# Changes to a nanobody aimed at a RelE/ParE family toxin

The target is a type II toxin-antitoxin system RelE/ParE family toxin from Bacteroidota, possibly a single domain of it.

Target sequence: MEKVVKKVIYSSKFFNDLQTIYLYGYEALGSTIADIFQEKILHLTYGLSYQSYLYPECRHLATKTQIYRNIILDDYLIIYRIKSTKIKVLRVLHGSRKIKTIKAVKKIKTK

Starting nanobody, numbered sequentially along the chain: QVQLQESGGGLVQPGGSLRLSCAASGTIVSLTTMGWYRQAPGKERELVASILPGGGEAYAESVEGRFTISRDNVKNTLYLQMNSLKPEDTAMYYCRDEDSRSWGQGTQVTVSS

Here is the predicted structure of the unmutated complex.
């Protein structure tokens, strides 16, 4: 159980990913299912403010302090980083994406 | 039935400040997840900030450090304090009750030199 409530910050790349996923779901399954899935992703990220250590380390982004973690939702990885007062939600990627793409998540600048 | 009414938008110079308000009925803002979204011309509606019942806050990176979400439980009202406004913040701003998926009508914010 976390002792400190942290602010959640969404990267611009995360919003681009989310839009891509929404459009795919809309074309394949319609707006109702696409809306529900997008809302489920956002709902899970809202909870990171007080349960960020609940989810496992992102195995392709291993660090000594295990600060890169992911929520697994169906075939997608919601990748985030833990800092002392902030959680940064970095990407939401299909789990079949190349390891190189997942490892590039470390290049997303944060302060 | 949830009803949300935004106010506080307007024309402001770059670097200025505005506080948006969202008066709610049919829901209790302290017991639901509430959010502010914005939509600029030609763009999709995007999440700006949200606040959970437990007080956890979330922000888009583009507004972090400049915008603050808050609520007044006595007035049942959600707020968005917007400081250091930029032309890029120009948009229609919407209040949303995330649990009921209800939207307000929006309030226009225009940042122009």

All the structures and changes in binding described here come from computation, and none has been measured at the bench.

1. Tyr59→Pro in the binder's CDR2, together with Arg96→Gly in CDR3, is computed to be unfavorable. Neither the starting design nor this variant settles into a reliable position on the target, so there are no contacts to compare. Proline removes a backbone NH and glycine removes a charged side chain, but I cannot say which loss matters. The starting design remains the parent.

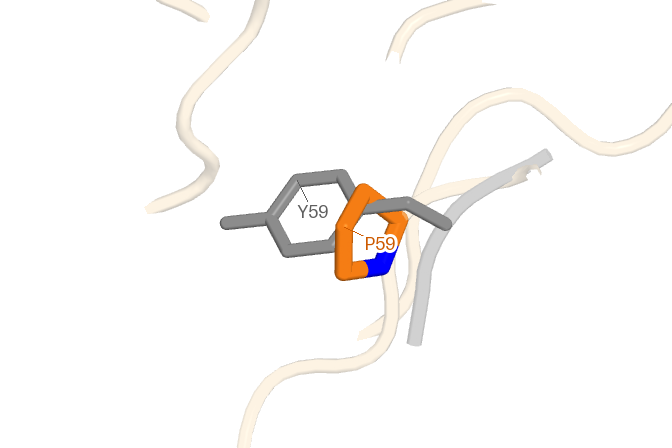
The binder's Tyr59→Pro site, with no target residue near enough to draw; close-ups show the old side chain in gray, the new one in orange and target residues in blue. Dashes in these pictures mark polar contacts in a single prediction; the text counts only contacts that most of the models share.

2. With Ser50→Asn and Ala58→Leu, both in CDR2, the nanobody is expected to be a weaker binder. The pair puts a larger polar group at 50 and a larger hydrocarbon at 58. The docking stays uncertain, leaving no structural explanation, and both changes are dropped.

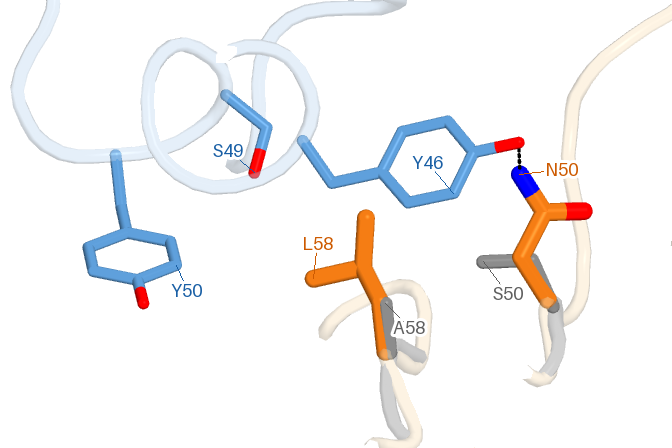
Ser50→Asn and Ala58→Leu, with the target's Tyr46, Ser49 and Tyr50.

3. Ser50→Asp paired with Tyr59→His is also computed to be unfavorable. CDR2 gains a negative charge and trades its tyrosine for a smaller, more polar ring. Neither residue can be assigned a dependable partner on the toxin, and the parent stands.

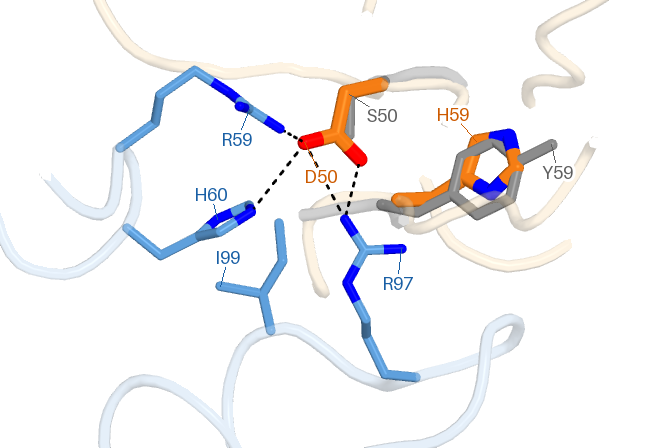
Ser50→Asp and Tyr59→His, with the target's Arg59, His60, Arg97 and Ile99.

4. Combining Gly56→Ile and Glu57→Asp in CDR2 with Arg96→Gly in CDR3 gives what is expected to be a weaker binder. Isoleucine restricts a flexible backbone position, aspartate shortens an acidic side chain, and the arginine's charge goes. With the complex still poorly defined, these effects cannot be separated, and none of the changes is kept.

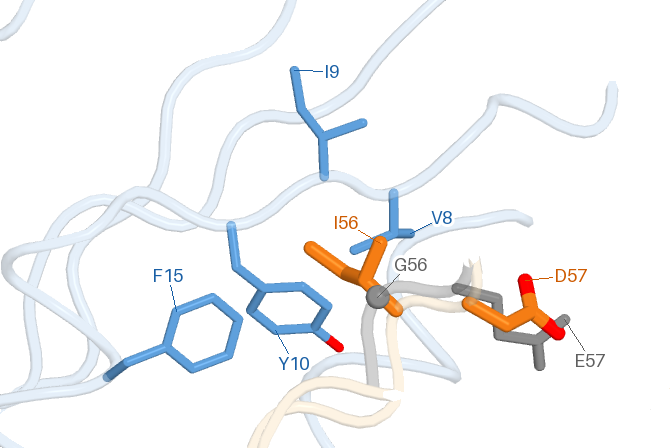
Gly56→Ile and Glu57→Asp, with the target's Val8, Ile9, Tyr10 and Phe15.

5. Thr33→Asp, a single change in CDR1, is computed to be unfavorable. Here the cost belongs to one position, where a small neutral residue becomes a carboxylate. There is still no trustworthy interface to show why, and the threonine stays.

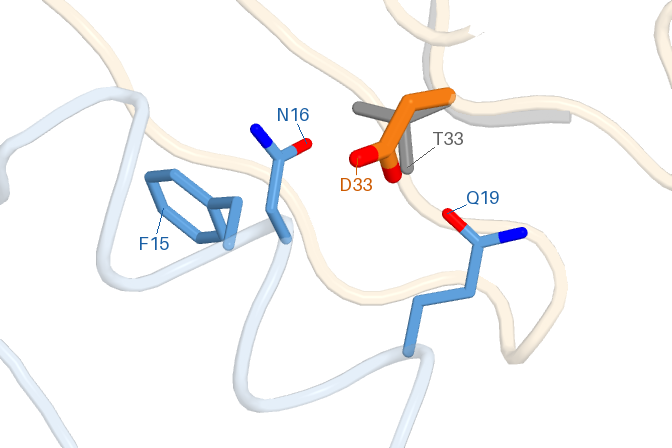
Thr33→Asp, with the target's Phe15, Asn16 and Gln19.

6. The variant carrying Tyr59→Met in CDR2 and Arg101→Met in CDR3 is expected to bind more weakly. Flexible nonpolar chains replace an aromatic ring and a positive charge. The binder's placement remains unresolved, so I would blame neither change individually, and the parent is retained.

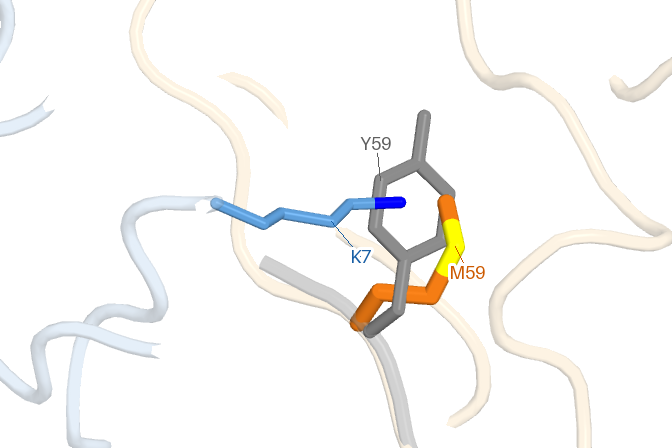
Tyr59→Met, with the target's Lys7.

7. Ser50→Asp, this time alone, is computed to be unfavorable. It yields no credible contacts, but it does isolate one half of trial 3: aspartate at 50 is a liability even with the binder's Tyr59 intact. The starting sequence is still the parent.

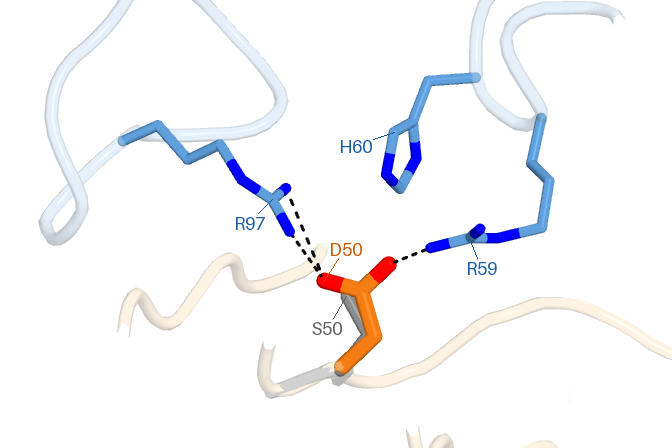
Ser50→Asp, with the target's Arg59, His60 and Arg97.

8. A weaker binder is expected from Thr33→Glu in CDR1 with Tyr59→Ser in CDR2. This agrees with the result for aspartate at 33, although losing the ring at 59 could matter just as much. The model again finds no convincing way to dock the nanobody, and the pair is discarded.

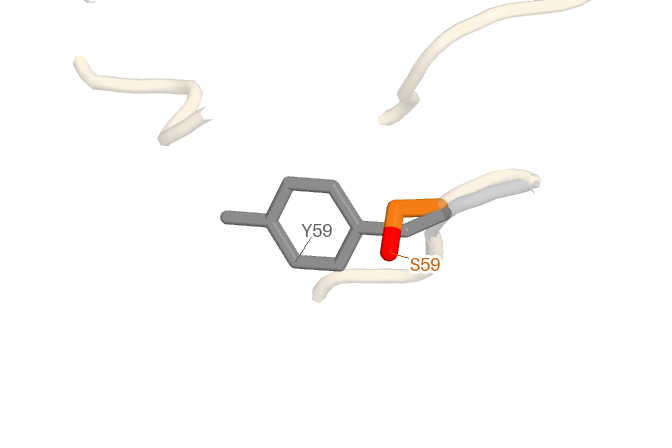
The Tyr59→Ser site, with no target residue within drawing range.

9. Ser50→Thr with Glu57→His, both in CDR2, is computed to be unfavorable. Threonine adds a methyl group while keeping the hydroxyl, and histidine removes a negative charge. The orientation on the target is too uncertain to interpret either change, so the parent carries on.

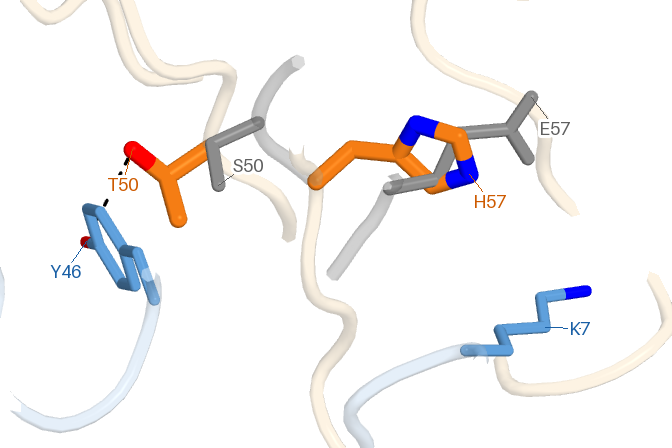
Ser50→Thr and Glu57→His, with the target's Lys7 and Tyr46.

10. Ser50→Val is computed to be strongly favorable. The complex now has a well-defined arrangement, with the binder's Val50 resting against Tyr46, on a helix of the target. Valine is about the size of threonine but has a methyl in place of the hydroxyl. Since the variants with asparagine, aspartate and threonine here all fared worse, I infer that this site wants plain hydrocarbon against the ring, though only aspartate was tested alone. The Val50 design becomes the parent.

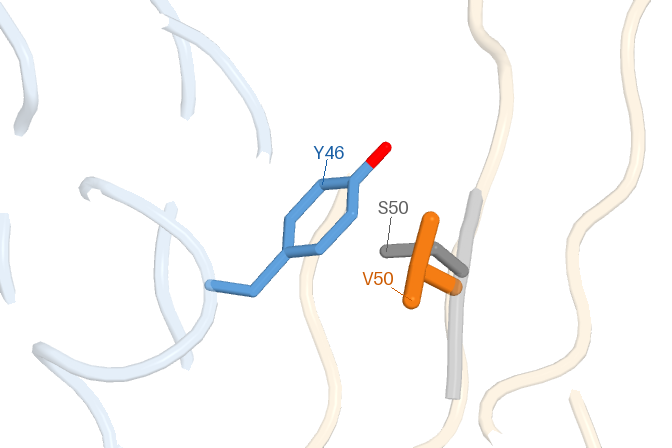
Ser50→Val, with the target's Tyr46.

11. With Glu57→Met and Ala58→Leu in CDR2, the design is expected to be a much weaker binder. In the parent, the binder's Glu57 makes a main-chain hydrogen bond with the backbone of the target's Val8, while Ala58 fits against Val8 and Tyr10 on the same target strand. The variant can no longer be placed reliably. Methionine could in principle keep a main-chain bond, so crowding by leucine is a plausible cause, but the pair does not prove it. Neither change is adopted.

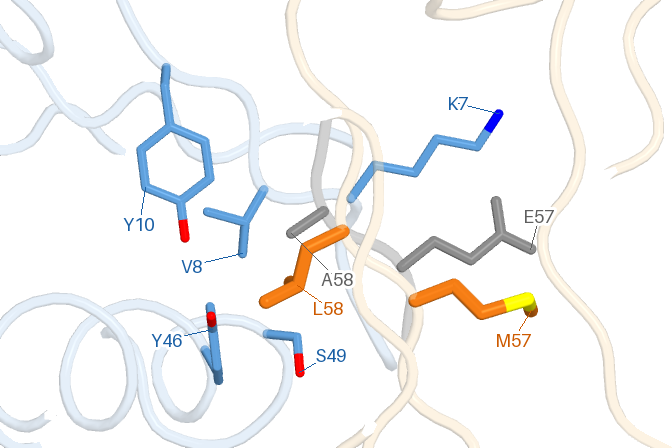
Glu57→Met and Ala58→Leu, with the target's Lys7, Val8, Tyr10, Tyr46 and Ser49.

12. Gly56→Tyr in CDR2, with Arg96→Ala and Arg101→Tyr in CDR3, is computed to be highly unfavorable. The parent's Gly56 hydrogen-bonds through its backbone to the target's Tyr50, and both arginines form salt bridges with the target's helical Glu39. The variant removes both positive charges, puts a ring where there was no side chain, and loses the defined binding mode. Leaving Glu39 without its partners probably contributes, though the change at 56 may too. The parent is kept.

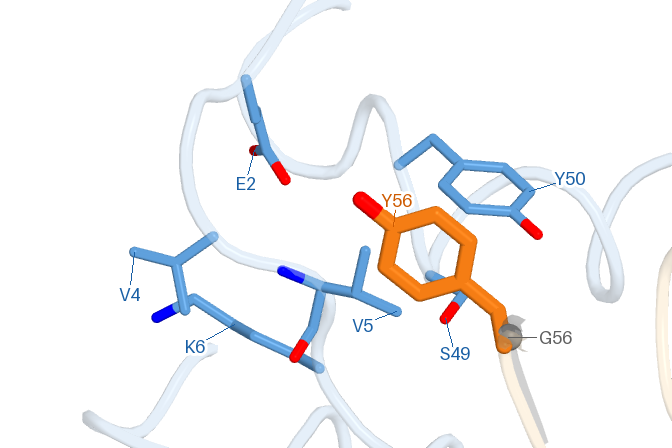
Gly56→Tyr, with target residues including Val4, Val5, Lys6, Ser49 and Tyr50.

13. A much weaker binder is expected from three CDR2 changes, Leu52→Phe, Gly54→Tyr and Tyr59→Val. In the parent, Leu52 lies against the target's Tyr46 and Tyr50, and the backbone of Gly54 hydrogen-bonds to Tyr50. The binder's Tyr59 pairs its main chain with the target's Val8 and Tyr10, as in a β-sheet, and also contacts Ile9. No dependable complex survives the changes. Two new rings may crowd the helix, or valine may cover the strand less well; either way, the set is dropped.

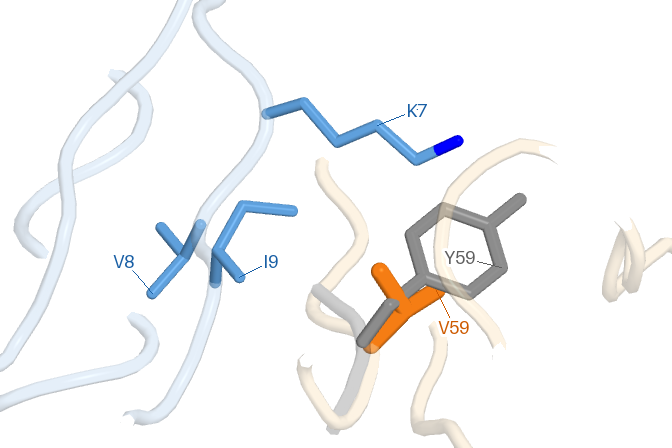
Tyr59→Val, with the target's Lys7, Val8 and Ile9.

14. Gly54→Arg in CDR2 is computed to be roughly neutral. The glycine's backbone hydrogen bond to the target's Tyr50 gives way to packing of the arginine against that same residue, apparently an even trade. Position 54 can therefore hold a long side chain, at least a flexible one. With no clear gain, the parent keeps its glycine.

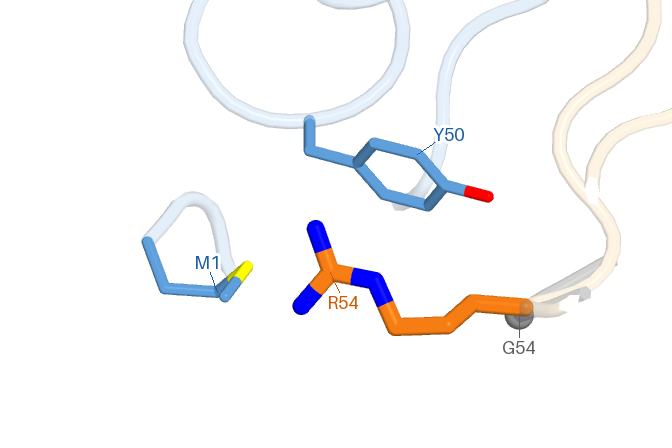
Gly54→Arg, with the target's Met1 and Tyr50.

15. Gly54→Tyr, Gly56→Thr and Tyr59→Gln, all in CDR2, are together computed to be very unfavorable. They replace two glycines whose backbones bond to the target's Tyr50, along with the tyrosine that runs beside Val8, Ile9 and Tyr10. The docking becomes uncertain again. As in trial 13, a ring arrives at 54 while one leaves 59, so the two effects remain entangled. The Val50 design continues as parent.

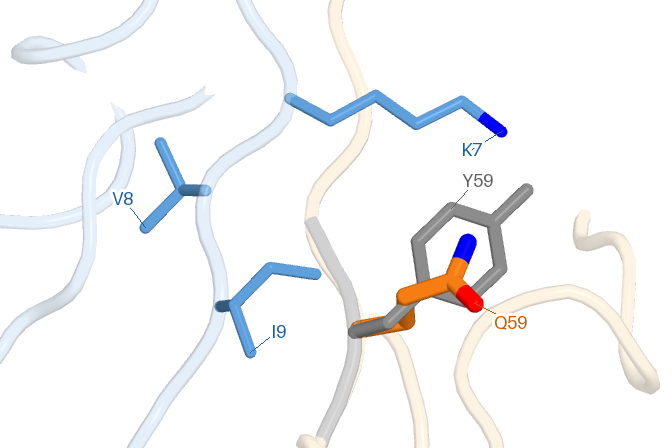
Tyr59→Gln, with the target's Lys7, Val8 and Ile9.

16. The combination of Leu31→Lys in CDR1 and Val50→Ile in CDR2 is expected to make a much stronger binder. Position 31 has no persistent contact with the target as either leucine or lysine. Ile50 sits on the target's Tyr46 as valine did, and the binder's Tyr59 gains a contact with the target's Lys7. Isoleucine's extra carbon may fill the space beside the ring more completely, which would fit the earlier preference for hydrocarbon here. An indirect contribution from Lys31 cannot be excluded, and both changes pass into the new parent.

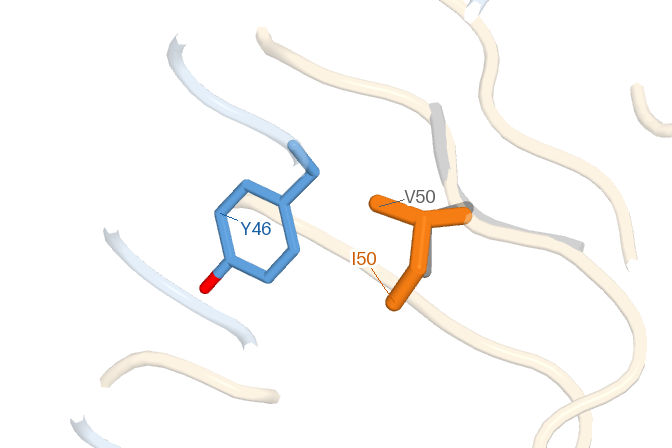
Val50→Ile, with the target's Tyr46.

17. Thr32→Asn in CDR1, with Leu52→Thr and Gly54→Arg in CDR2, is computed to be favorable. Residue 32 makes no lasting target contact before or after. The smaller Thr52 keeps the contact with the target's Tyr46 but gives up Tyr50, while Arg54 now lies against both Tyr50 and Met1. The backbone hydrogen bonds to Tyr50 from the binder's residues 54, 55 and 56 all disappear, so they are evidently dispensable in this setting. Arginine alone was neutral in an earlier parent, and shortening residue 52 may let it settle better, but no variant tests that directly. All three changes are carried forward.

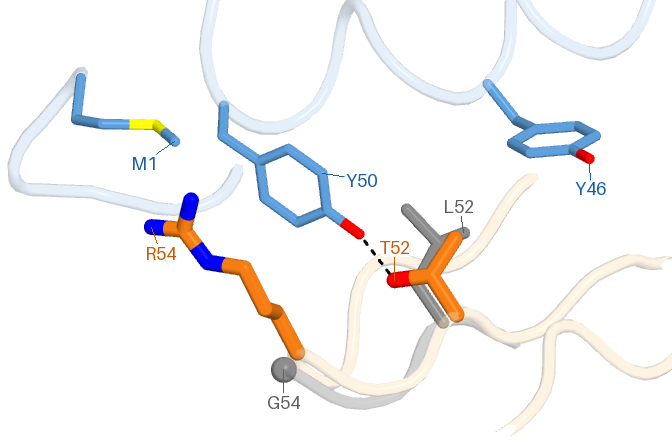
Leu52→Thr and Gly54→Arg, with the target's Met1, Tyr46 and Tyr50.

18. Glu57→Tyr in CDR2 is expected to give a weaker binder. The main-chain bond to the target's Val8 persists, the new ring leans on the target's Lys7, and the binder's framework Glu64 gains a salt bridge to that lysine. These added contacts do not explain the decline. Losing a negative charge beside a lysine-rich strand is one possibility, although the variant with aspartate here also fared worse in trial 4, among other changes. The parent keeps Glu57.

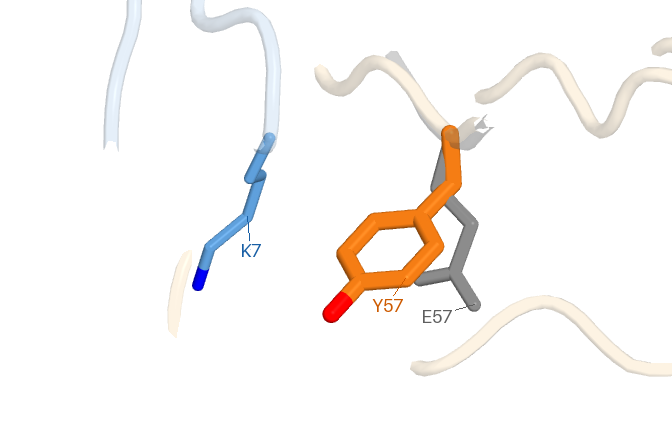
Glu57→Tyr, with the target's Lys7.

The best design overall is the one from trial 17, which differs from the start by Leu31→Lys, Thr32→Asn, Ser50→Ile, Leu52→Thr and Gly54→Arg. Its interface is modelled with confidence, and it is expected to be a much stronger binder than the starting nanobody.

Final sequence: QVQLQESGGGLVQPGGSLRLSCAASGTIVSKNTMGWYRQAPGKERELVAIITPRGGEAYAESVEGRFTISRDNVKNTLYLQMNSLKPEDTAMYYCRDEDSRSWGQGTQVTVSS

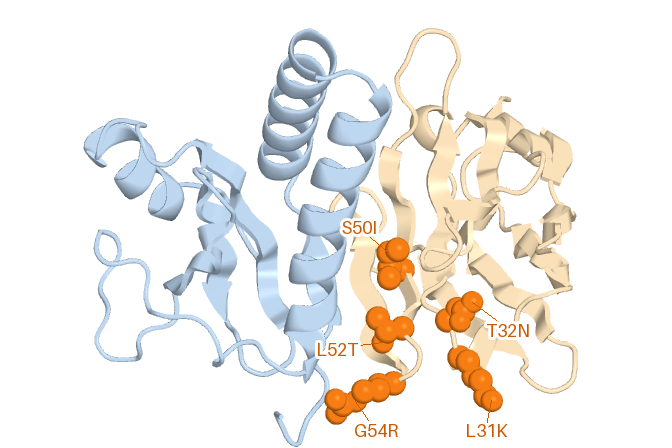
The whole final complex, with the target in pale blue, the binder in pale orange and the side chains that differ from the start as orange spheres.

On the target's helical face, the predictions favor a branched hydrophobic side chain at binder position 50, set against the target's Tyr46. Valine is the one isolated change with a large computed gain, and isoleucine occupies the site in the best design. The binder's Thr33 and Thr52 flank the same ring, and Arg54 reaches the target's Tyr50 and Met1. In CDR3, the modelled interface uses positive charges at 96 and 101 to pair with the target's Glu39.

Along the target's strand, the predictions favor keeping the binder's Glu57, a small Ala58 and the aromatic Tyr59, which provide backbone pairing and packing from Val8 to Tyr10. The framework extends this surface, although it was never varied. Its Leu47 and Ala60 meet the target's Phe15, Glu61 bonds to the backbone of the target's Tyr10 and Ser12, and Glu61 and Glu64 form salt bridges with the target's Lys88 and Lys86, respectively.

The clearest changes to avoid, each computed to be unfavorable alone, are aspartate at binder position 33 or 50 and tyrosine at 57. The predictions also argue against other polar replacements at 50, rings at 52 or 54, bulk at 56 or 58, replacing Tyr59 and removing the CDR3 arginines, though that evidence comes only from combined changes.